The surface this binder covers is mostly helical. It offers a patch of leucine, tyrosine, alanine and isoleucine side chains, with a row of negatively charged glutamates alongside. It belongs to our target, a lipocalin-like domain-containing protein from Acidobacteriaceae.

The target sequence, possibly one domain of that protein, is: MTAPAASNLYRELWISFASLIRSYVAAHDIGRPVGRALIDEGEGGHLTLRSDEKILTLEFDDATGTGSWAIYEDDPGPERLIGRGEFKIGEDSQVEFSDRRGKLELEVAAEAFTAKVFDEE

Our minibinder starts as: SKSREEIVRETIEEEIREELAAASEGTREDVEDFLDRFLARGEPVRDPERFARVLARPIKRYIRRNR

A model of the two together, with the target as the first chain:
């Protein structure tokens, strides 16, 4: 495999991952005339998910299949950071997080990110 | 012969059948309205059955909270 072929696969996996996140966010808005979360997708594997209280940022490098995430309370900023980590999306469509053992299926990992923004502790 | 959207809807409906049967008419309408609008989006789905089972989780939570 050449690097361009692997990069195309990671890009397709990221597109699928972002789609799953959008889907799970939509389910949190059932019964609401206006959704309570905003999703903003930037170029090159960037995604921001904002709820009333939290902001999740994801950044994904489709050349390597690796990414990072950060969660902020209220607004993005170093003082507001409440969590961060790395992840990999493998060619087998499984996601591995730096702070846990084992791999998750793409769908389960997308739900986990959505839960970080909407679920209360 | 079934489309991805049909697989997703049927799987979700099977997963939430008991919760939906116990729900108020308003809650059932909210869920059906969501499914109609959501499936019309045509989001790309690699594994429609697994996607549907995972998506059913927040739907069940909504139903339980709003009986």
């Amino acid at each position: 495999m050449t690097a361009p072929a692997a990069s195309n696969l990671y890009r397709e996996l990221w597109i699928s991952f972002a789609s799953l996140i959008r889907s799970y966010v939509a389910a949190h808005d059932i019964g609401r005339p206006v959704g309570r979360a905003l999703i903003d997708e930037g170029e090159g594997g960037h995604l921001t998910l904002r709820s009333d209280e939290k902001i999740l940022t994801l950044e994904f490098d489709d050349a390597t299949g690796t990414g990072s995430w950060a969660i902020y309370e209220d607004d993005p900023g170093p003082e507001r950071l409440i969590g961060r980590g790395e992840f990999k999306i493998g060619e087998d469509s499984q996601v591995e997080f730096s702070d846990r053992r084992g791999k998750l299926e793409l769908e389960v990992a997308a739900e986990a990110f959505t839960a970080k923004v909407f679920d209360e502790e | 012969s079934k489309s991805r959207e049909e697989i997703v809807r049927e799987t979700i409906e099977e997963e939430i059948r008991e919760e939906l049967a116990a729900a108020s008419e308003g809650t059932r309408e909210d869920v059906e309205d969501f499914l109609d609008r959501f499936l019309a989006r045509g989001e790309p789905v690699r594994d429609p059955e697994r996607f549907a089972r995972v998506l059913a989780r927040p739907i069940k939570r909504y139903i339980r909270r709003n009986r």

Its 67 residues meet the target through helix 2, helix 3 and the loop between them. Every structure and binding effect here is predicted by computer rather than measured. Each variant is made from the working design, the best binder so far, and compared with it.

Binder Asp30, in helix 2, rests against target Gly31, while Phe51, in helix 3, lies against target Leu20, Ser23 and Tyr24. Do Asp30Phe and Phe51Arg together strengthen or weaken the complex? They are predicted to weaken it greatly, and no reliable bound arrangement emerges. Putting a charge into a largely nonpolar patch is a plausible cause, though the two changes cannot be separated.

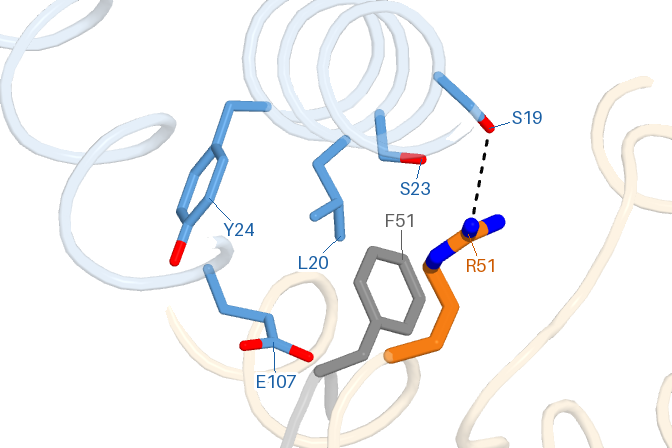
Phe51Arg, with the old side chain in gray, the new one in orange and target residues, including Leu20, Ser23 and Tyr24, in blue. Throughout, dashed lines are the polar contacts of just the one model drawn; a bond that most other predictions lack is treated as absent in the text.

Pro44, in the binder's loop, touches target Ser19 and makes a backbone hydrogen bond to it. So if I introduce Pro44Asp, does binding go down? No, predicted binding goes up, and we keep the change. Asp44 has no lasting target contact, and binder Glu43 loses its salt bridge to target Arg22. However, binder Val54 now reaches target Glu107, and binder Arg61 pairs with target Glu111. Perhaps the altered loop lets helix 3 settle more favorably.

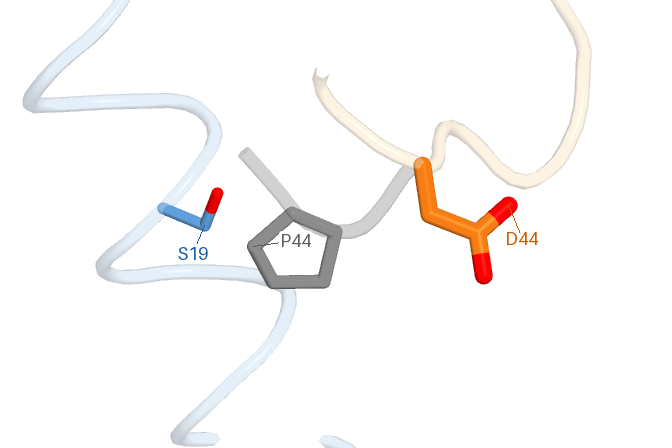
Pro44Asp beside target Ser19.

Binder Val31, in helix 2, only grazes target Ile30, whereas Arg50, in helix 3, forms salt bridges with target Glu105 and Glu107. How would you describe the impact of Val31Phe with Arg50Tyr? Strongly negative, the prediction says. The binder can no longer be placed with confidence. Tyrosine cannot replace arginine's charge, and the added bulk at position 31 may also interfere.

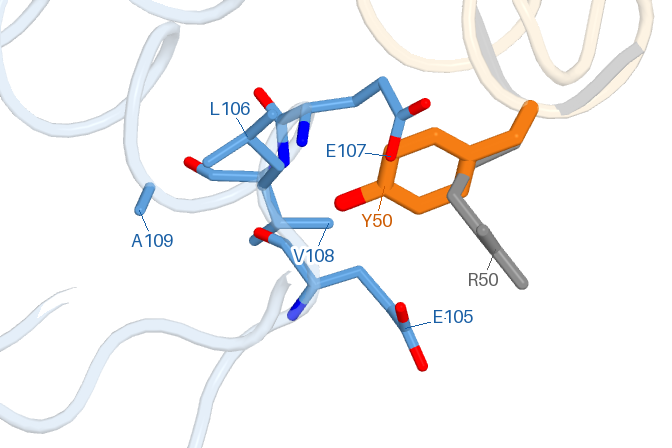
Arg50Tyr, laid onto the earlier design's pose, near target Glu105, Glu107 and Val108.

Val54, on binder helix 3, nestles against target Tyr24, Glu107 and Glu111. Does Val54Ala strengthen or weaken the complex? It weakens the modelled complex. Alanine still touches Glu107 and makes a backbone hydrogen bond to Tyr24, but loses the packing against Tyr24 and Glu111, and several neighboring contacts rearrange. The smaller side chain probably leaves this site underfilled.

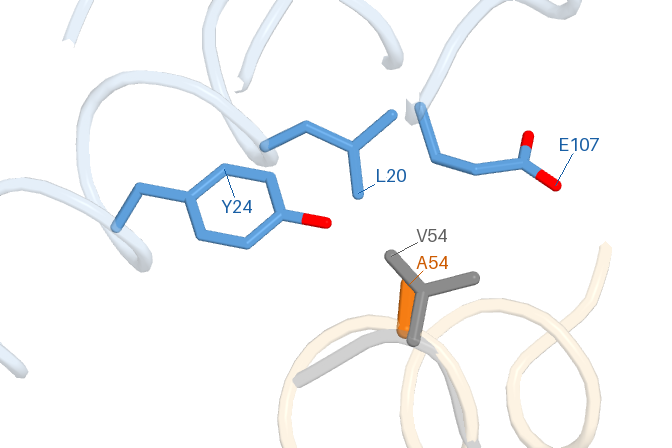
Val54Ala, with the old binder laid onto the new pose, near target Leu20, Tyr24 and Glu107.

Binder Phe34, in helix 2, covers target Ala26, Ala27 and Ile30, and Phe51 still sits on target Leu20, Ser23 and Tyr24. If I introduce Phe34Leu and Phe51Tyr, does binding go down? Yes, it is predicted to drop sharply, leaving no trustworthy pose. Leucine offers less surface, and tyrosine's hydroxyl can be costly to bury without a partner. Either could be responsible.

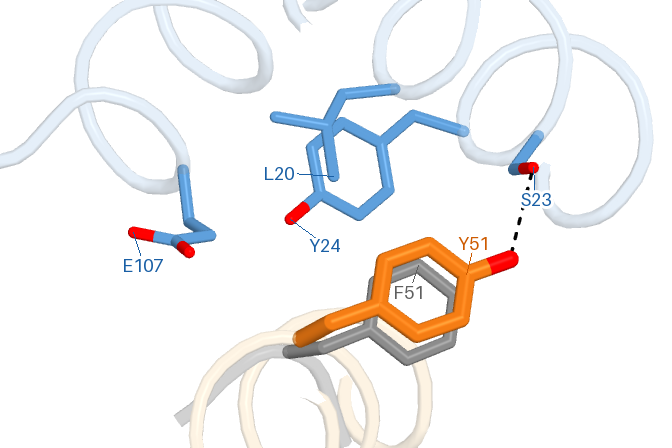
Phe51Tyr among target Leu20, Ser23, Tyr24 and Glu107.

Now take Asp30Leu, Arg50Glu, Phe51Val and Arg57Leu. On the target, the old residues respectively touch Gly31, pair with Glu105 and Glu107, cover the Leu20 patch, and pair with Glu111 from helix 3. What impact would you expect? A negative one, by the calculation. The binder shifts: Leu30 still meets Gly31, but Glu50 and Val51 hold no steady contact, and Leu57 merely brushes the surface. Losing an aromatic ring and two positive charges beside the glutamates probably contributes.

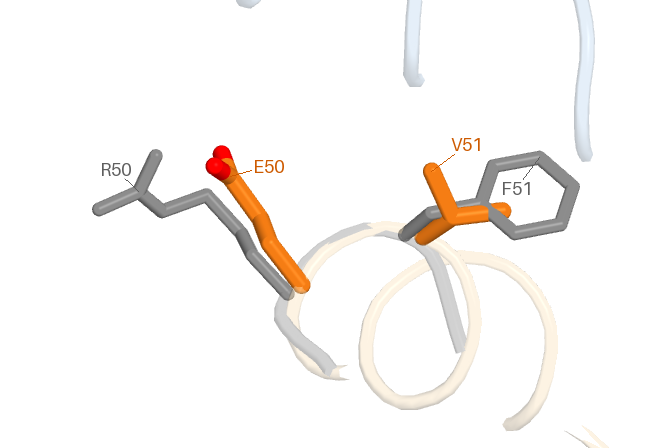
Phe51Val and Arg50Glu, with the old binder laid onto the new pose and no target residue near enough to draw.

In binder helix 2, Glu29 has no regular partner and Asp30 touches target Gly31. The loop's Asp47 grazes target Glu107, and Val54 meets target Tyr24, Glu107 and Glu111. Do Glu29Arg, Asp30Glu, Asp47His and Val54Tyr strengthen or weaken the complex? They strengthen it greatly in the prediction, and all four enter the working design.

Tyr54 spans target Tyr24, Val108 and Glu111, and His47 leans on Glu107. Arg29 and Glu30 make little or no contact, and binder Arg61 loses its bridge to Glu111. Fuller packing at position 54 and one less negative charge near Glu107 are likely explanations, though neither is tested alone.

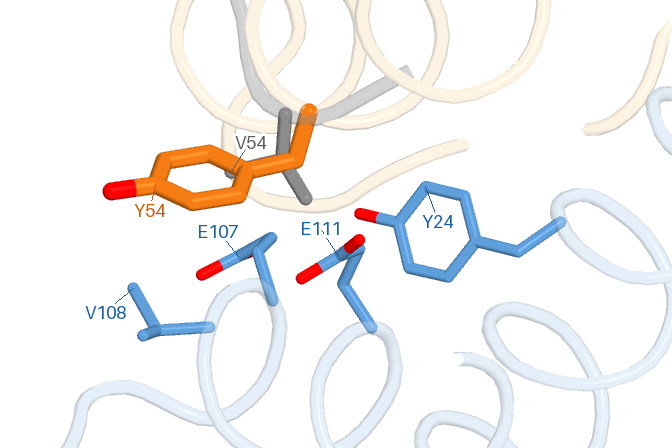
Val54Tyr with target Tyr24, Glu107, Val108 and Glu111.

Binder Glu43, in the loop, hydrogen-bonds to target Ser19, and Tyr62, in helix 3, rests on target Ile30. So if I introduce Glu43Thr and Tyr62Phe, does binding go down? No, computed binding goes up, and both are carried forward. Thr43 lets go of Ser19, while Phe62 stays on Ile30. A less polar ring may suit isoleucine, but the contacts do not really explain the gain.

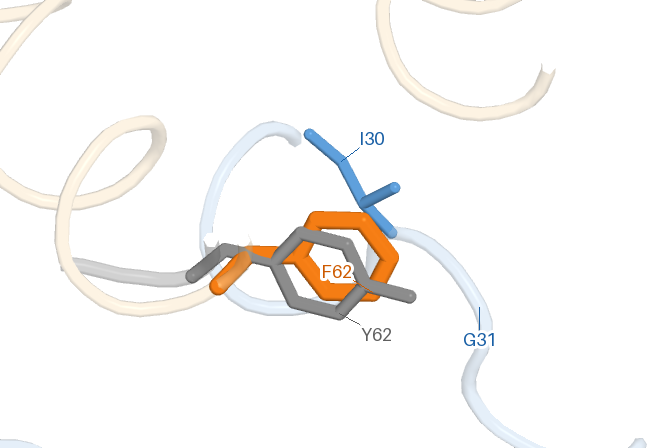
Tyr62Phe next to target Ile30 and Gly31.

Arg46, in the binder's loop, hydrogen-bonds to target Ser93. How would you describe the impact of Arg46Met on binding? Negative, according to the prediction. Methionine only skims target Ser93, Leu106 and Glu107. Its side chain is long but cannot donate a hydrogen bond, which likely accounts for the loss.

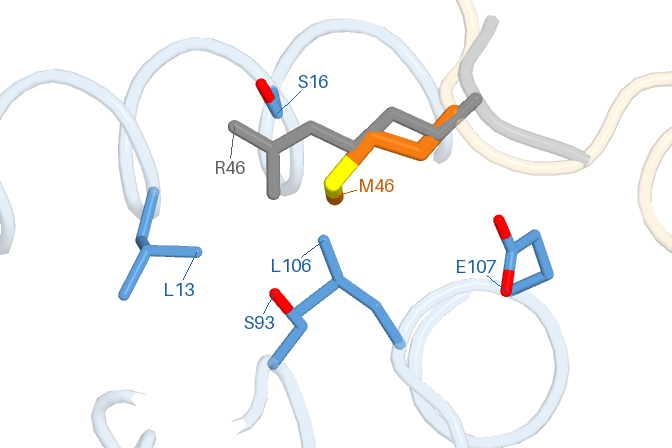
Arg46Met near target Ser93, Leu106 and Glu107.

Consider Glu30Lys, Arg50Glu, Tyr54Phe and Phe62Asp. Binder Glu30 brushes target Ile30 and Gly31, Arg50 bridges target Glu105 and Glu107, Tyr54 covers target Tyr24, Val108 and Glu111, and Phe62 lies on Ile30. Does this set strengthen or weaken the complex? It is expected to weaken it severely, and no dependable pose remains. An acid facing glutamates and another facing isoleucine both look unfavorable, so we cannot judge Tyr54Phe by itself.

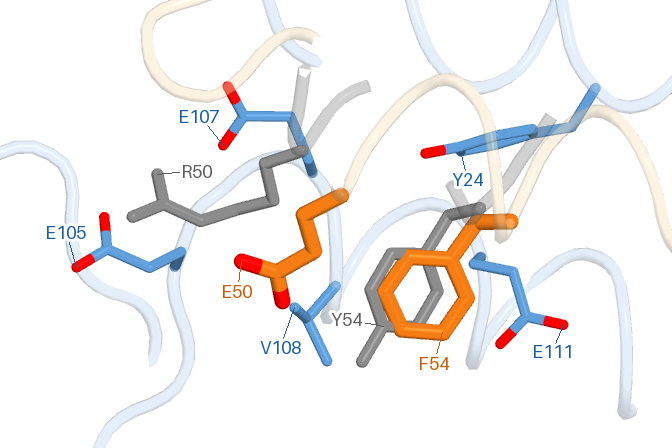
Tyr54Phe and Arg50Glu with target Tyr24, Glu105, Glu107, Val108 and Glu111.

Binder Thr11, in helix 1, has no steady contact, while Tyr54 lies across target Tyr24, Val108 and Glu111. If I introduce Thr11Ile and Tyr54Arg, does binding go down? Yes, predicted binding falls steeply. Yet Arg54 keeps the same neighbors and adds a salt bridge to Glu111, and Ile11 stays off the interface, so contacts alone do not explain it. Arginine may pay heavily for shedding water here, although an effect of Ile11 on the fold cannot be excluded.

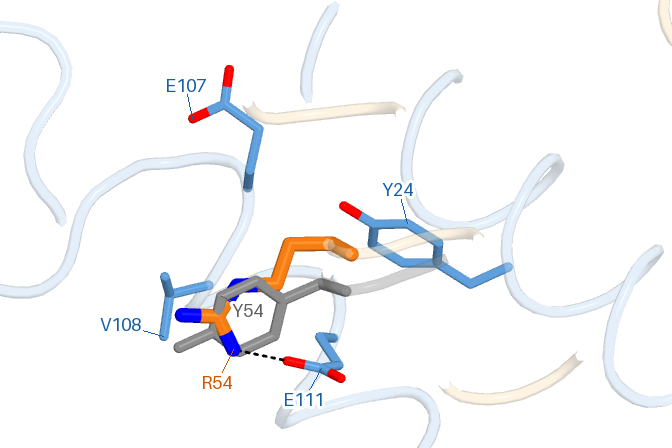
Tyr54Arg beside target Tyr24, Val108 and Glu111.

Binder Arg46 bonds to target Ser93, Arg50 holds target Glu105 and Glu107, and Phe51 covers the target's Leu20 patch. Arg61, in helix 3, now hydrogen-bonds to the backbone of target Phe118 and pairs with target Asp119. What is the impact of Arg46Gln, Arg50Phe, Phe51Val and Arg61Asn? Very negative in the calculation, which finds no convincing placement. Removing three positive charges and the ring at position 51 probably takes away too much support at once.

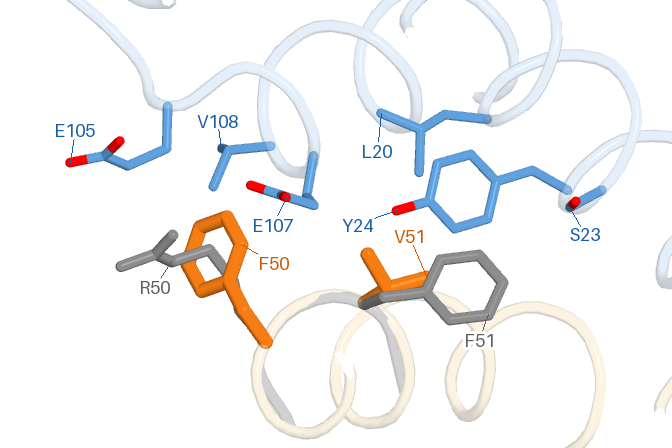
Arg50Phe and Phe51Val, laid onto the earlier design's pose, near target Leu20, Tyr24, Glu105 and Glu107.

Glu19, in binder helix 1, has no consistent contact with the target. Does Glu19Asp strengthen or weaken the complex? Neither: predicted binding is about the same, and the working design keeps Glu19. Aspartate makes no lasting contact either, so shortening this side chain while preserving its charge presumably matters little.

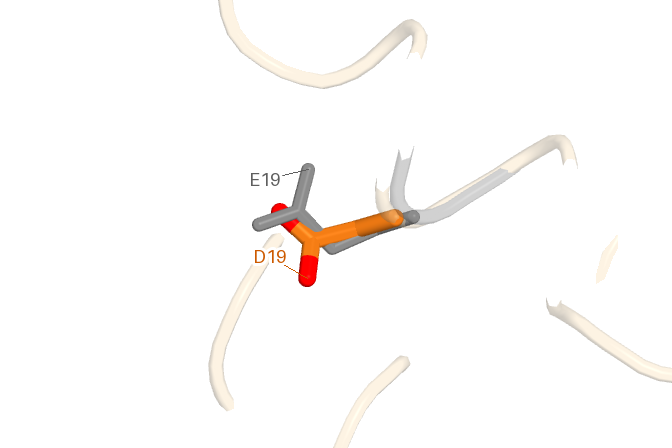
Glu19Asp, with no target residue near enough to draw.

Return to binder Tyr54, on target Tyr24, Val108 and Glu111, and binder Phe62, on target Ile30. If I introduce Tyr54Asn and Phe62Tyr, does binding go down? Yes, modelled binding drops a long way. Asn54 retains Tyr24 and Glu111 but misses Val108, while Tyr62 still touches Ile30. A small polar residue probably replaces the ring poorly, though restoring the hydroxyl at position 62 may share the blame.

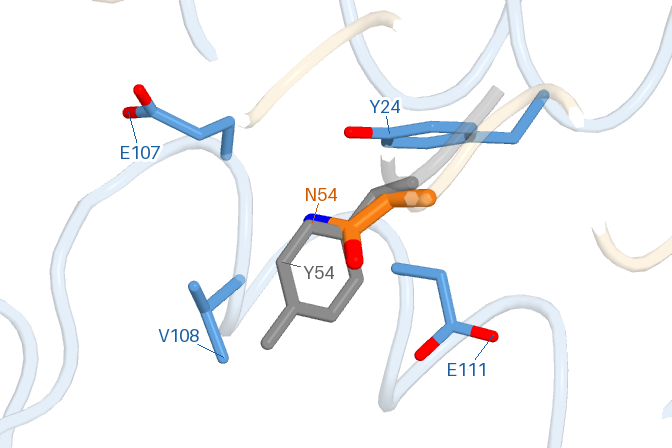
Tyr54Asn with target Tyr24, Val108 and Glu111.

Arg50, in binder helix 3, both packs against and pairs with target Glu105 and Glu107. How would you describe the impact of Arg50Pro alone? Strongly negative, as computed. Pro50 loses those contacts, and new ones from binder Val45 and Arg46 do not compensate. The missing salt bridges likely matter, and proline, which lacks a backbone amide hydrogen, may also disturb the helix.

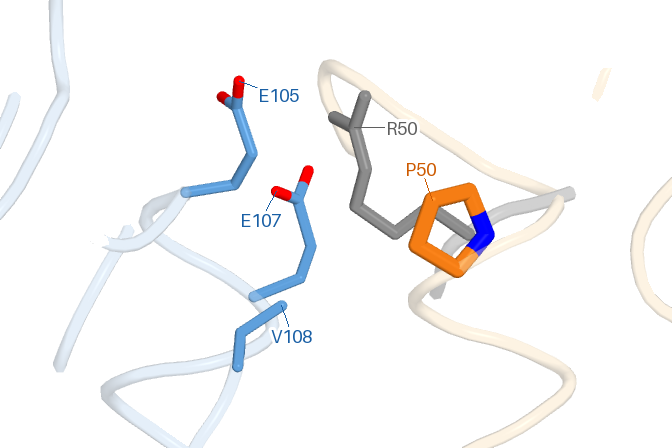
Arg50Pro near target Glu105, Glu107 and Val108.

Binder Phe34 reaches from helix 2 across target Ala26, Ala27 and Ile30. Does Phe34Ile strengthen or weaken the complex? It weakens the predicted complex. Ile34 keeps only Ile30 and the binder shifts, bringing its Asp44 onto target Ser19 but separating its Arg50 from target Glu105. The broad ring seems to cover the alanines in a way the smaller, branched side chain cannot.

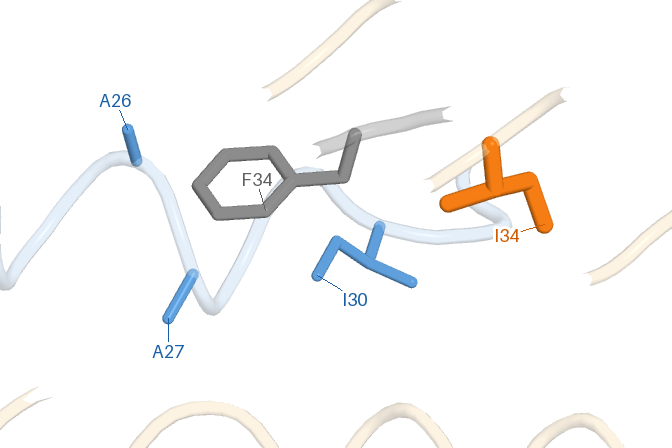
Phe34Ile against target Ala26, Ala27 and Ile30.

The best design overall therefore carries Glu29Arg, Asp30Glu, Glu43Thr, Pro44Asp, Asp47His, Val54Tyr and Tyr62Phe. It is predicted to bind far better than the starting design, with a confidently modelled interface.

Its sequence is: SKSREEIVRETIEEEIREELAAASEGTRREVEDFLDRFLARGTDVRHPERFARYLARPIKRFIRRNR

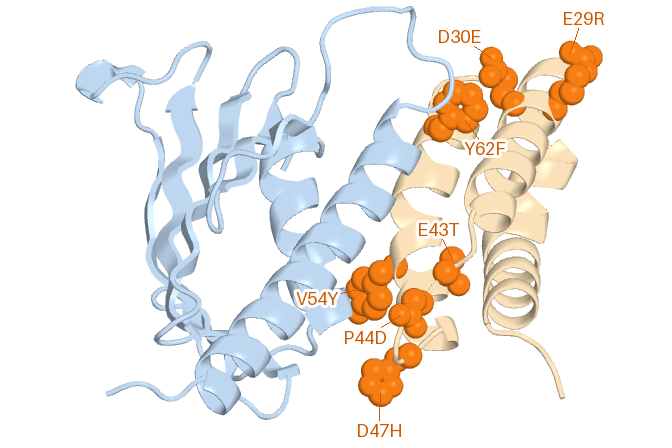
The whole final complex, with the target in pale blue, the binder in pale orange and the side chains that differ from the start as orange spheres.

So what does this target want from a binder? The predictions favor aromatic side chains over its nonpolar surface: Phe34 on target Ala26, Ala27 and Ile30, Phe51 on target Leu20, Ser23 and Tyr24, Tyr54 on target Tyr24, Val108 and Glu111, and Phe62 on target Ile30. Binder Phe38, Leu55 and Pro58 complete the packing, though no variant tests them.

Around that center they favor positive charges and hydrogen-bond donors: Arg50 for target Glu105 and Glu107, Arg57 for target Glu111, Arg61 for target Asp119, and Arg46 for target Ser93, with binder His47 resting on Glu107. The evidence is most direct at binder positions 34, 46, 50 and 54, where single changes lower predicted binding.

They disfavor smaller side chains at positions 34 and 54 and the loss of arginine at 46 or 50. Variants that replace Phe51 or put arginine at 54 also fare poorly, although always alongside other changes. The loop's contacts with target Ser19 appear dispensable, so the pattern to preserve is rings on the nonpolar patch and arginines along its acidic border.